Student: The target is acyl carrier protein from Clostridia: MELEKIREILVEQLGVSEDEIDLNSSLTDDLGADSLDLVELVMAMEQEFDIEIHDEDAENIQTVGDAVNYVKEKAL

The starting antibody Fv, numbered sequentially along each chain, is: VH: EVQLVESGGSVVQPGRALRLSCAASGITGRVIDSYWVRQAPGKGLEWLGVILDLINTTYYADSVKGRFTISRDNSKNTLYLQMNSLRIEDTAVYYCAKRLYDYEDPHNYVTVWGQGTTVTVSS VL: QSVLTQPRSVSGSPGQSVTISCTGTSSDVRLFRRLSWYQQHPGKAPKFMIYDVSKRASGVPDRFSGSKSGNTASLIISGLQAEDEADYYCSSFAGGFRLVFGGGTQLTVL

Modelled complex:
Amino acid sequence: MELEKIREILVEQLGVSEDEIDLNSSLTDDLGADSLDLVELVMAMEQEFDIEIHDEDAENIQTVGDAVNYVKEKAL
Amino acid sequence: EVQLVESGGSVVQPGRALRLSCAASGITGRVIDSYWVRQAPGKGLEWLGVILDLINTTYYADSVKGRFTISRDNSKNTLYLQMNSLRIEDTAVYYCAKRLYDYEDPHNYVTVWGQGTTVTVSS
Amino acid sequence: QSVLTQPRSVSGSPGQSVTISCTGTSSDVRLFRRLSWYQQHPGKAPKFMIYDVSKRASGVPDRFSGSKSGNTASLIISGLQAEDEADYYCSSFAGGFRLVFGGGTQLTVL
Repeated sequence: MELEKIREILVEQLGVSEDEIDLNSSLTDDLGADSLDLVELVMAMEQEFDIEIHDEDAENIQTVGDAVNYVKEKAL
Repeated sequence: EVQLVESGGSVVQPGRALRLSCAASGITGRVIDSYWVRQAPGKGLEWLGVILDLINTTYYADSVKGRFTISRDNSKNTLYLQMNSLRIEDTAVYYCAKRLYDYEDPHNYVTVWGQGTTVTVSS
Repeated sequence: QSVLTQPRSVSGSPGQSVTISCTGTSSDVRLFRRLSWYQQHPGKAPKFMIYDVSKRASGVPDRFSGSKSGNTASLIISGLQAEDEADYYCSSFAGGFRLVFGGGTQLTVL
């Protein structure tokens, strides 16, 4: 499940608890990601889901839900 | 070999505008962020602003907010600093810098600096 | 705002060790999460030396090291050489994406 995998990545990368993460969580404002955290998140998503995320697509990934939806769309 | 080259520095009168460029070459990793830093004669380093390359978002220092604008042209691998309403205190060497992620070396990023371009604001 | 405070100058003799401090003026523990050190010779661009408090950038001699204790980060230079005479800046992030520099420390090698 995409959400469960993304939650695991966020816990690993940001050190947040699973309880802090929901679909409307802002990666920067709510979960405290900095610039490097965002790059590492994108790379972890690419590796986990075997996809390529171009920078022009990545700029639309601002919430956990955005990340989940992007991965779901690419899997189709 | 990543290289950043600034250009566009000149001598201008107060109140005028100037655009600086930062041409990048040799980038092989993902860009984390890009920023401008200046150094007035005999002074320390002053951060001016950043573009978060991944999410295409900019932030500025209070000292230049509203007067300076950071933009980029990815087709030319070039970062820009548009400086409006220049003041005498904007006289400085202007550096661009980029943080680059190194896919082959875990835990690593590098900060690469250009050599700087000089802006002198005088009447 | 001076979020990071450095001594104005330090000095040492060739072969000695010196420490350059960088003290945060706030209790924000994130201030030292990605603290970096830069070396700048006169007329030159800053050179990336230390990042994430203690990691050496590629090509930096192991006589340069970084550490932190409490609200102070330190750049430690052992085996001083004449070419180490330069200005040194610490840098980190305050409030998310705002990058801050310390005021710089002039190292003189006597």

All structures and binding effects here are computed predictions, not measurements.

What happens with tyrosine in place of heavy Arg99, arginine in place of heavy Tyr101 and methionine in place of light Phe97?

Tutor: The predicted effect is negative, and the mutant has no reliable placement. Originally, heavy Arg99 grazes the target's Ser35 and Leu36, heavy Tyr101 covers its Leu36, Val39, Glu40 and Met43, and light Phe97 lies against its Thr28 and Asp34. Arginine may suit Tyr101's largely hydrophobic patch poorly, but no substitution can be singled out.

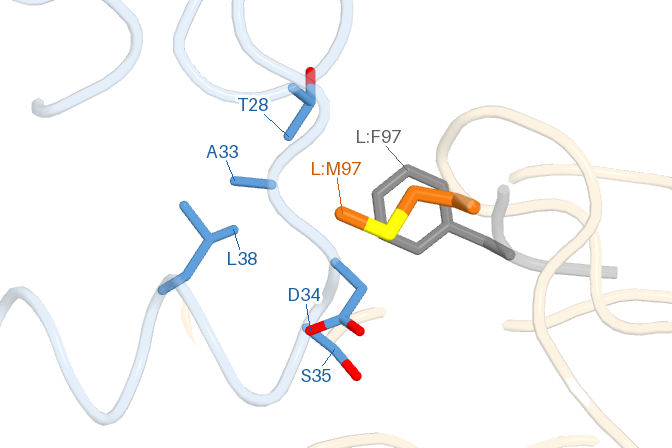
Methionine in place of light Phe97 near target Thr28 and Asp34, with the old side chain gray, the new one orange and target residues blue. Dashes in these pictures mark polar contacts in a single prediction; a bond that most other predictions lack is treated as absent in the text.

Student: What about threonine in place of heavy Asn56 and methionine in place of heavy Tyr103?

Tutor: This is also predicted to be negative. Position 56 only brushes the target's Glu59 either way. Heavy Tyr103 rests against target Met43, which methionine hardly reaches. Heavy Pro106 picks up Met43 and light Arg34 pairs with target Glu40, but heavy Arg30 leaves target Val39. Looser packing may be the cost.

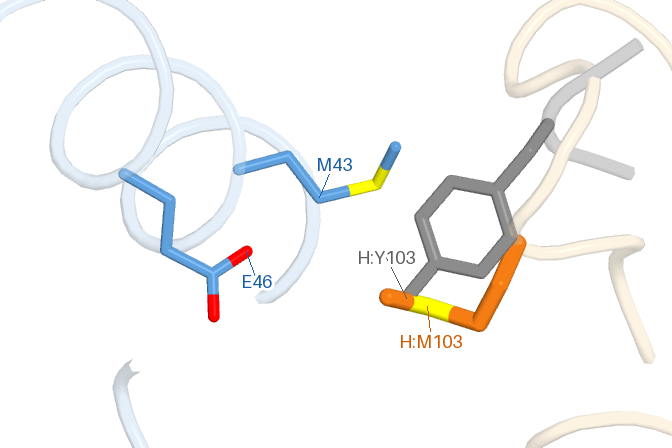
Methionine in place of heavy Tyr103, beside target Met43 and Glu46.

Student: And threonine in place of heavy Arg30, serine in place of heavy Asp33 and isoleucine in place of light Phe97?

Tutor: The effect comes out negative, with the predicted arrangement uncertain. Heavy Arg30 forms salt bridges with the target's Glu46 and Asp55, hydrogen-bonds to its Ile53 backbone and touches Val39. Short, neutral threonine is unlikely to manage that. Heavy Asp33's hydrogen bond to target Ser35 and light Phe97's packing are also at stake.

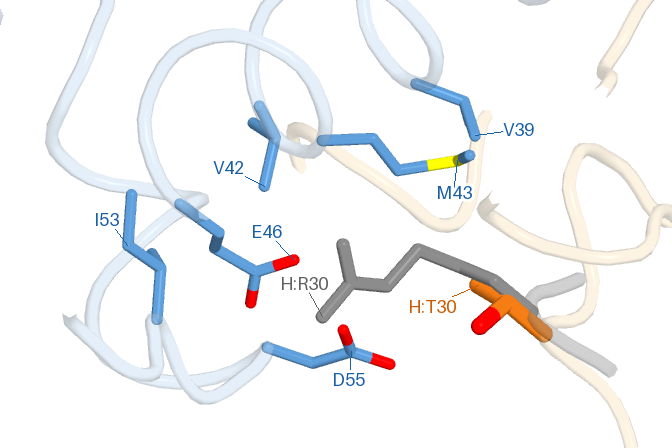
Threonine in place of heavy Arg30, overlaid on the earlier pose near target Glu46, Ile53 and Asp55.

Student: How does tyrosine in place of heavy Leu54 do, with glutamate in place of light Arg34?

Tutor: The predicted effect is negative, and no dependable pose emerges. Heavy Leu54, in CDR-H2, nestles among the target's Leu38, Val39, Val42 and Ala58, where tyrosine may be too bulky. Light Arg34, in CDR-L1, pairs with the target's Asp34 and Asp37, which would probably repel glutamate.

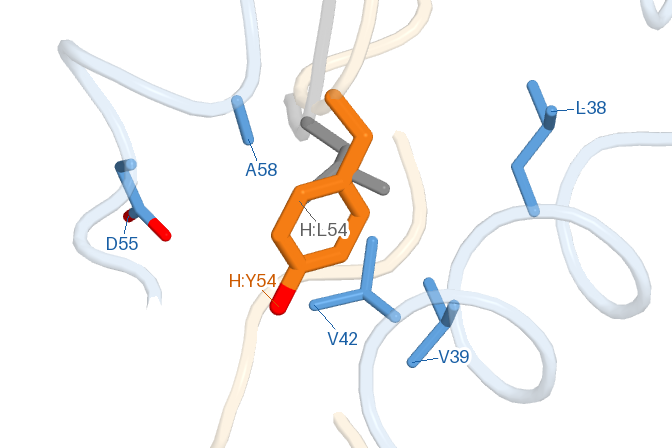
Tyrosine in place of heavy Leu54, among target Leu38, Val39, Val42 and Ala58.

Student: What of threonine in place of heavy Val110 and lysine in place of light Gly95?

Tutor: The predicted effect is positive, making this the best design so far. Neither position, in CDR-H3 and CDR-L3 respectively, touches the target consistently before or after, so contacts don't explain it. Added positive charge might suit this acidic protein, or the loops might settle differently.

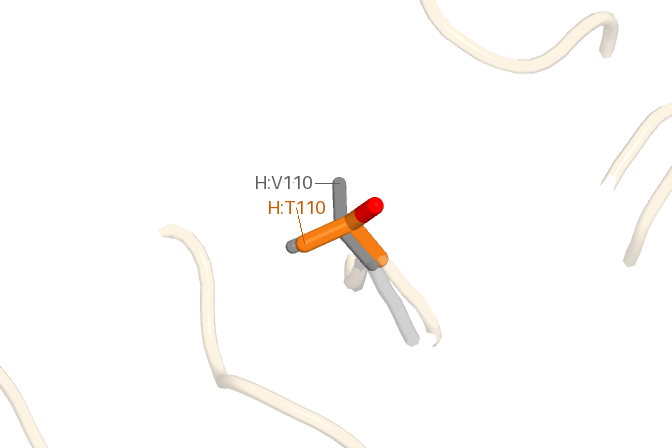
Threonine in place of heavy Val110, with no target residue close enough to draw.

Student: On that design, what about glutamine in place of heavy Arg30, proline in place of light Arg30 and lysine in place of light Arg33?

Tutor: Together they have a negative predicted effect. Light Lys33 preserves the salt bridges to the target's Asp34 and Asp37. However, heavy Gln30 keeps none of arginine's contacts, and light Pro30 gives up a hydrogen bond to the target's Gly32 backbone. Contacts along CDR-H3 shift too. The losses at position 30 in either chain are plausible causes.

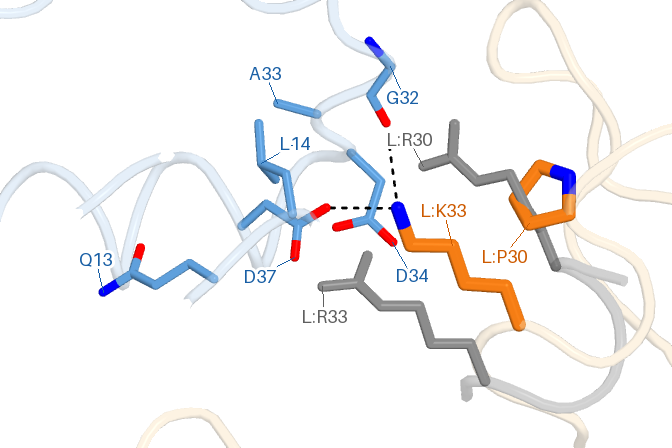
Lysine in place of light Arg33 and proline in place of light Arg30, near target Gly32, Asp34 and Asp37.

Student: What follows from valine in place of heavy Leu52, aspartate in place of heavy Glu104 and proline in place of light Phe97?

Tutor: A positive predicted effect, so these are carried forward. Heavy Val52 sits against target Ser35, which leucine only grazed, and heavy Asp104 just reaches target Met43. Light Pro97 keeps target Thr28 but releases Asp34. Heavy Thr57 and Tyr59 gain hydrogen bonds to the target's Gln62 and Thr28 respectively, although heavy Arg30 loses the target's Glu46 and Ile53. The smaller side chains may collectively let CDR-H2 seat more snugly.

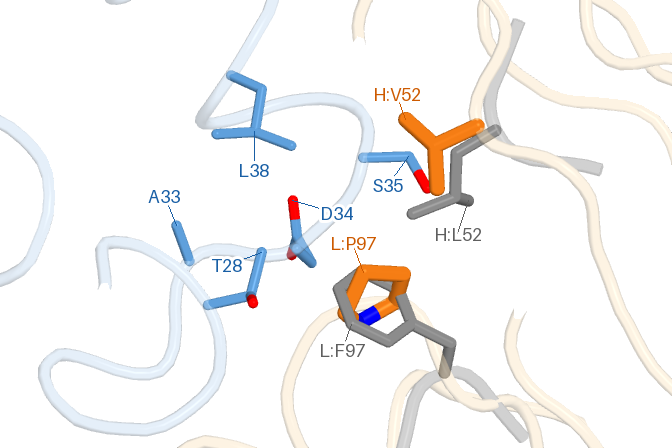
Proline in place of light Phe97 and valine in place of heavy Leu52, near target Thr28 and Ser35.

Student: Now consider tyrosine in place of heavy Asp33, lysine in place of heavy Leu54 and tyrosine in place of light Arg98.

Tutor: The predicted effect is strongly negative, without a trustworthy pose. Lysine brings charge to leucine's hydrophobic site, and tyrosine could crowd target Ser35, heavy Asp33's hydrogen-bond partner. Light Arg98 only skims target Asp29, so the heavy substitutions seem likelier causes.

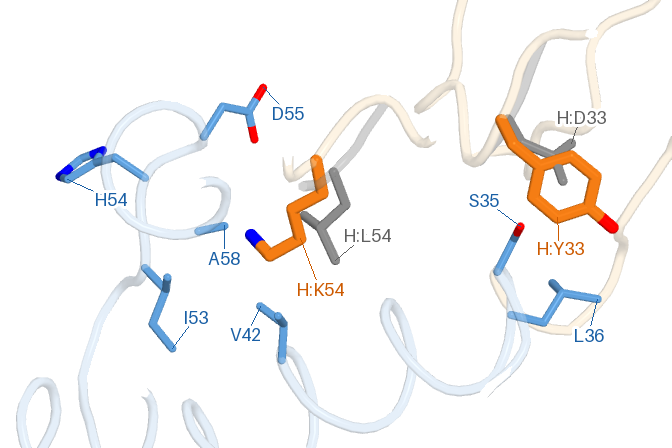
Lysine in place of heavy Leu54 and tyrosine in place of heavy Asp33, overlaid on the earlier pose near target Ser35, Val42 and Ala58.

Student: And tyrosine in place of light Arg34, with threonine in place of light Pro97?

Tutor: That has a large negative effect in the prediction. Light Tyr34 still touches target Leu36 and hydrogen-bonds to target Asp34, but arginine's salt bridges to Asp34, Asp37 and Glu40 vanish. Light Thr97 trades target Thr28 for Asp34, and heavy Thr57 loses target Gln62. A neutral hydrogen bond probably cannot replace charge pairing in this acidic cluster.

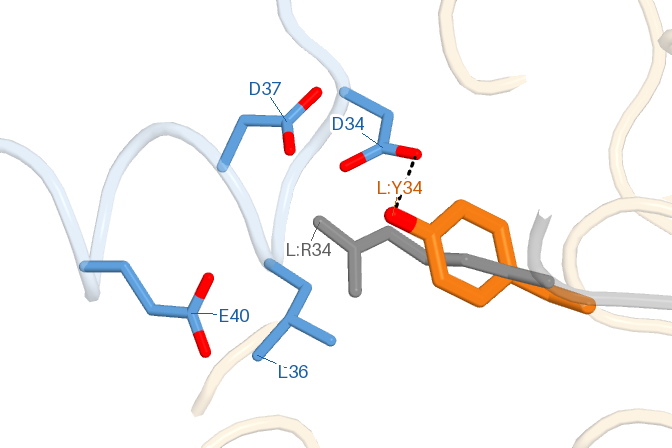
Tyrosine in place of light Arg34, facing target Asp34, Leu36, Asp37 and Glu40.

Student: What about asparagine in place of heavy Asp33 and lysine in place of light Arg33?

Tutor: The predicted effect is neutral, and the best design so far stays. Heavy Asn33 maintains the hydrogen bond to target Ser35, suggesting that charge is dispensable there. Light Lys33 keeps the salt bridge to target Asp37, loses the one to Asp34 and hydrogen-bonds to the target's Gln13 backbone.

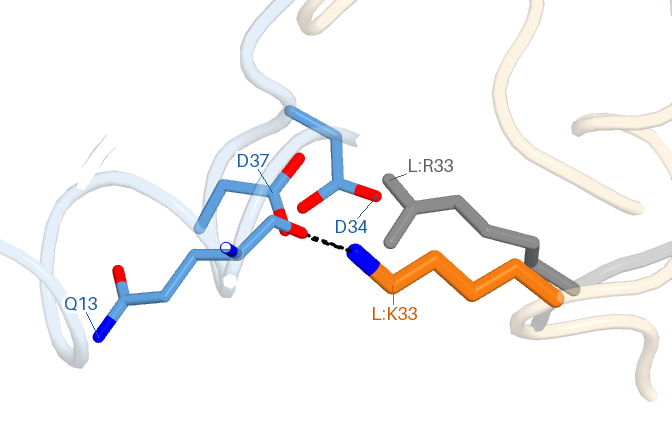
Lysine in place of light Arg33, near target Gln13, Asp34 and Asp37.

Student: How about leucine in place of heavy Val52, tyrosine in place of light Arg33 and lysine in place of light Pro97?

Tutor: The effect is predicted to be strongly negative, and the antibody shifts on the target. Light Tyr33 makes no lasting contact, forfeiting the target's Asp34 and Asp37. Heavy Leu52 merely brushes target Ser35, while light Lys97 still meets target Thr28. Since lysine was tolerated at light position 33, losing that charge is a reasonable suspect.

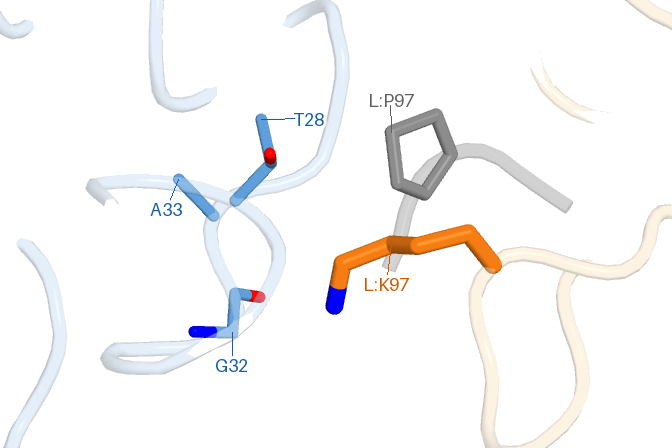
Lysine in place of light Pro97 near target Thr28, with the old binder overlaid on the new pose.

Student: What if there is glycine in place of light Lys95 and lysine in place of light Gly96?

Tutor: The predicted effect is negative. Light Lys95's faint contact with target Asp29 disappears, and Lys96 lies against Asp29 instead, while light Phe93 loses target Ser35. Net charge is unchanged, so placement seems to matter. Light Gly96 skirts the target's Thr28 and Gly32 to Asp34, where a side chain may disturb the fit.

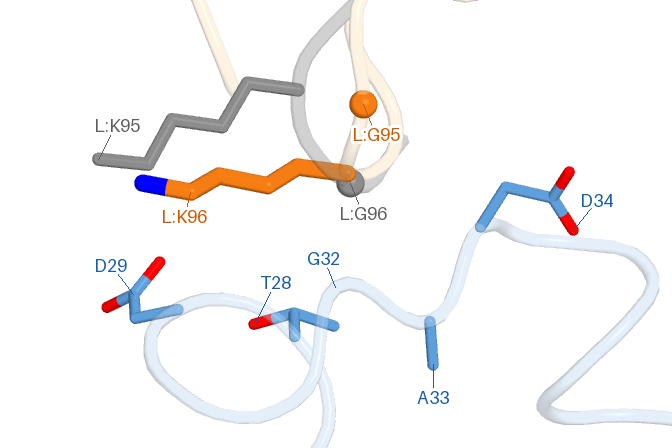
Lysine in place of light Gly96 and glycine in place of light Lys95, near target Thr28, Asp29 and Gly32.

Student: And leucine in place of heavy Gly29, with glycine in place of heavy Tyr101?

Tutor: Here the predicted effect is positive, and the mutant becomes the best design so far. Neither new residue contacts the target steadily. Heavy Tyr101 had retained only target Val39, which heavy Arg30 now picks up while losing its salt bridge to target Asp55. These contacts hardly account for the gain; altered loop shape is one possibility.

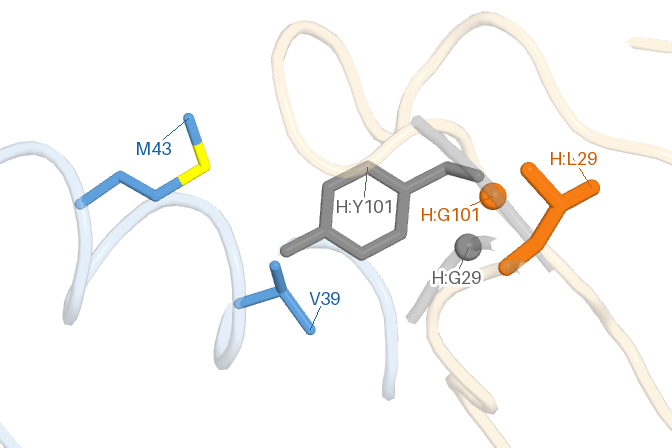
Glycine in place of heavy Tyr101 and leucine in place of heavy Gly29, with target Val39 and Met43.

Student: What comes of leucine in place of heavy Ile55, isoleucine in place of light Arg33 and arginine in place of light Pro97?

Tutor: A sharply negative predicted effect. Heavy Leu55 keeps target Leu38 but loses a backbone hydrogen bond to target Gln62, and heavy Thr57 releases Gln62 too. Light Arg97 still touches target Thr28. Light Ile33 abandons the target's Asp34 and Asp37, although light Arg30 now pairs with Asp37. This again suggests that light position 33 needs its charge.

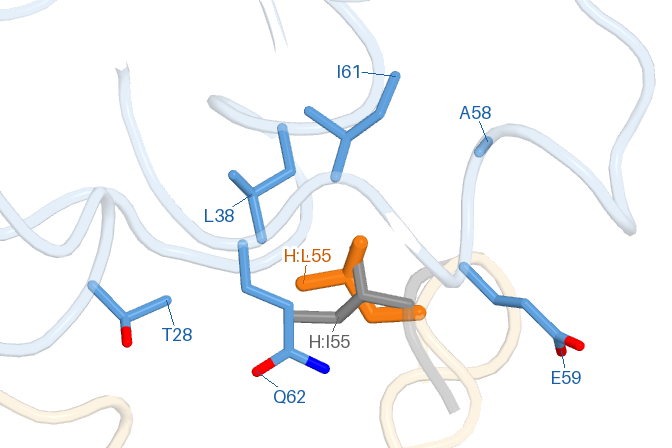
Leucine in place of heavy Ile55, near target Leu38 and Gln62.

Student: And tyrosine in place of light Phe93, with histidine in place of light Pro97?

Tutor: The predicted effect is large and negative. Light Phe93 presses against the target's Asp34 and Ser35, whereas tyrosine holds no steady contact, perhaps for lack of room for its hydroxyl. Light His97 touches the target's Thr28 and Asp34, but heavy Thr57 and Tyr59 lose their target partners, Gln62 and Thr28. Either substitution could be responsible.

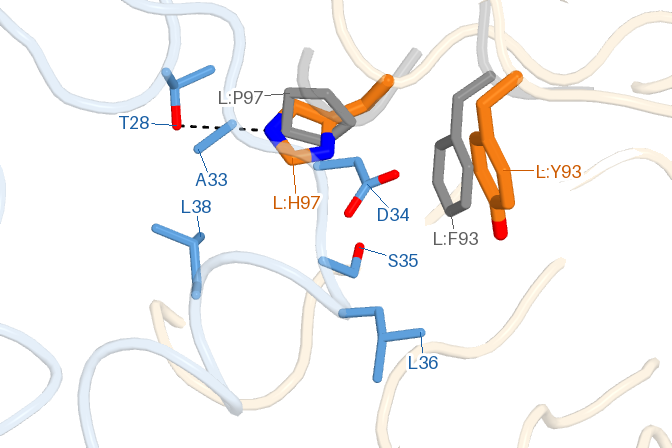
Histidine in place of light Pro97 and tyrosine in place of light Phe93, near target Thr28, Asp34 and Ser35.

Student: Which design is best overall?

Tutor: The one carrying heavy Leu29, Val52, Gly101, Asp104 and Thr110, with light Lys95 and Pro97. It is predicted to be far better than the start, with a confidently modelled interface: VH: EVQLVESGGSVVQPGRALRLSCAASGITLRVIDSYWVRQAPGKGLEWLGVIVDLINTTYYADSVKGRFTISRDNSKNTLYLQMNSLRIEDTAVYYCAKRLGDYDDPHNYTTVWGQGTTVTVSS VL: QSVLTQPRSVSGSPGQSVTISCTGTSSDVRLFRRLSWYQQHPGKAPKFMIYDVSKRASGVPDRFSGSKSGNTASLIISGLQAEDEADYYCSSFAKGPRLVFGGGTQLTVL

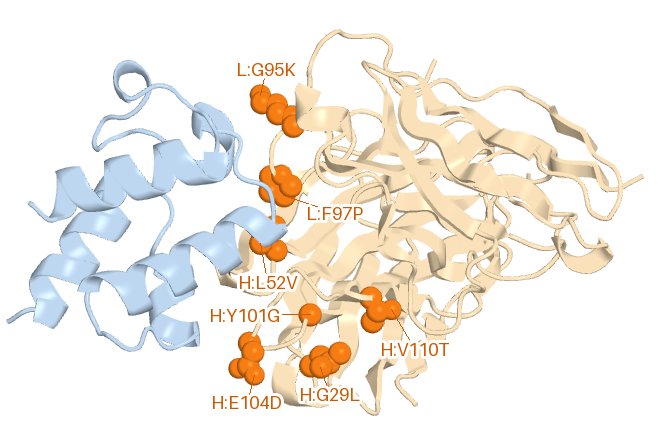
The final complex, with the target pale blue, the binder pale orange and side chains that differ from the start as orange spheres.

Student: So what does this target want?

Tutor: The predictions favor positive charge at light positions 33 and 34, facing the target's Asp34 and Asp37; lysine appears acceptable at 33. They favor aliphatic side chains at heavy Ile32, Leu54 and Ile55 against the target's hydrophobic stretch of Leu36, Leu38, Val39 and Val42. Around target Ser35, they favor heavy Val52, light Phe93 and a small hydrogen-bonding residue at heavy 33. At the edges, heavy Thr57 and Tyr59 supply hydrogen bonds to the target's Gln62 and Thr28, beside compact light Gly96 and Pro97.

Every substitution came with others, so individual roles remain inferences. Still, the predictions argue against neutral or acidic residues at light 33 and 34, bulk or charge at heavy 54, and replacing heavy Arg30, light Phe93 or light Pro97.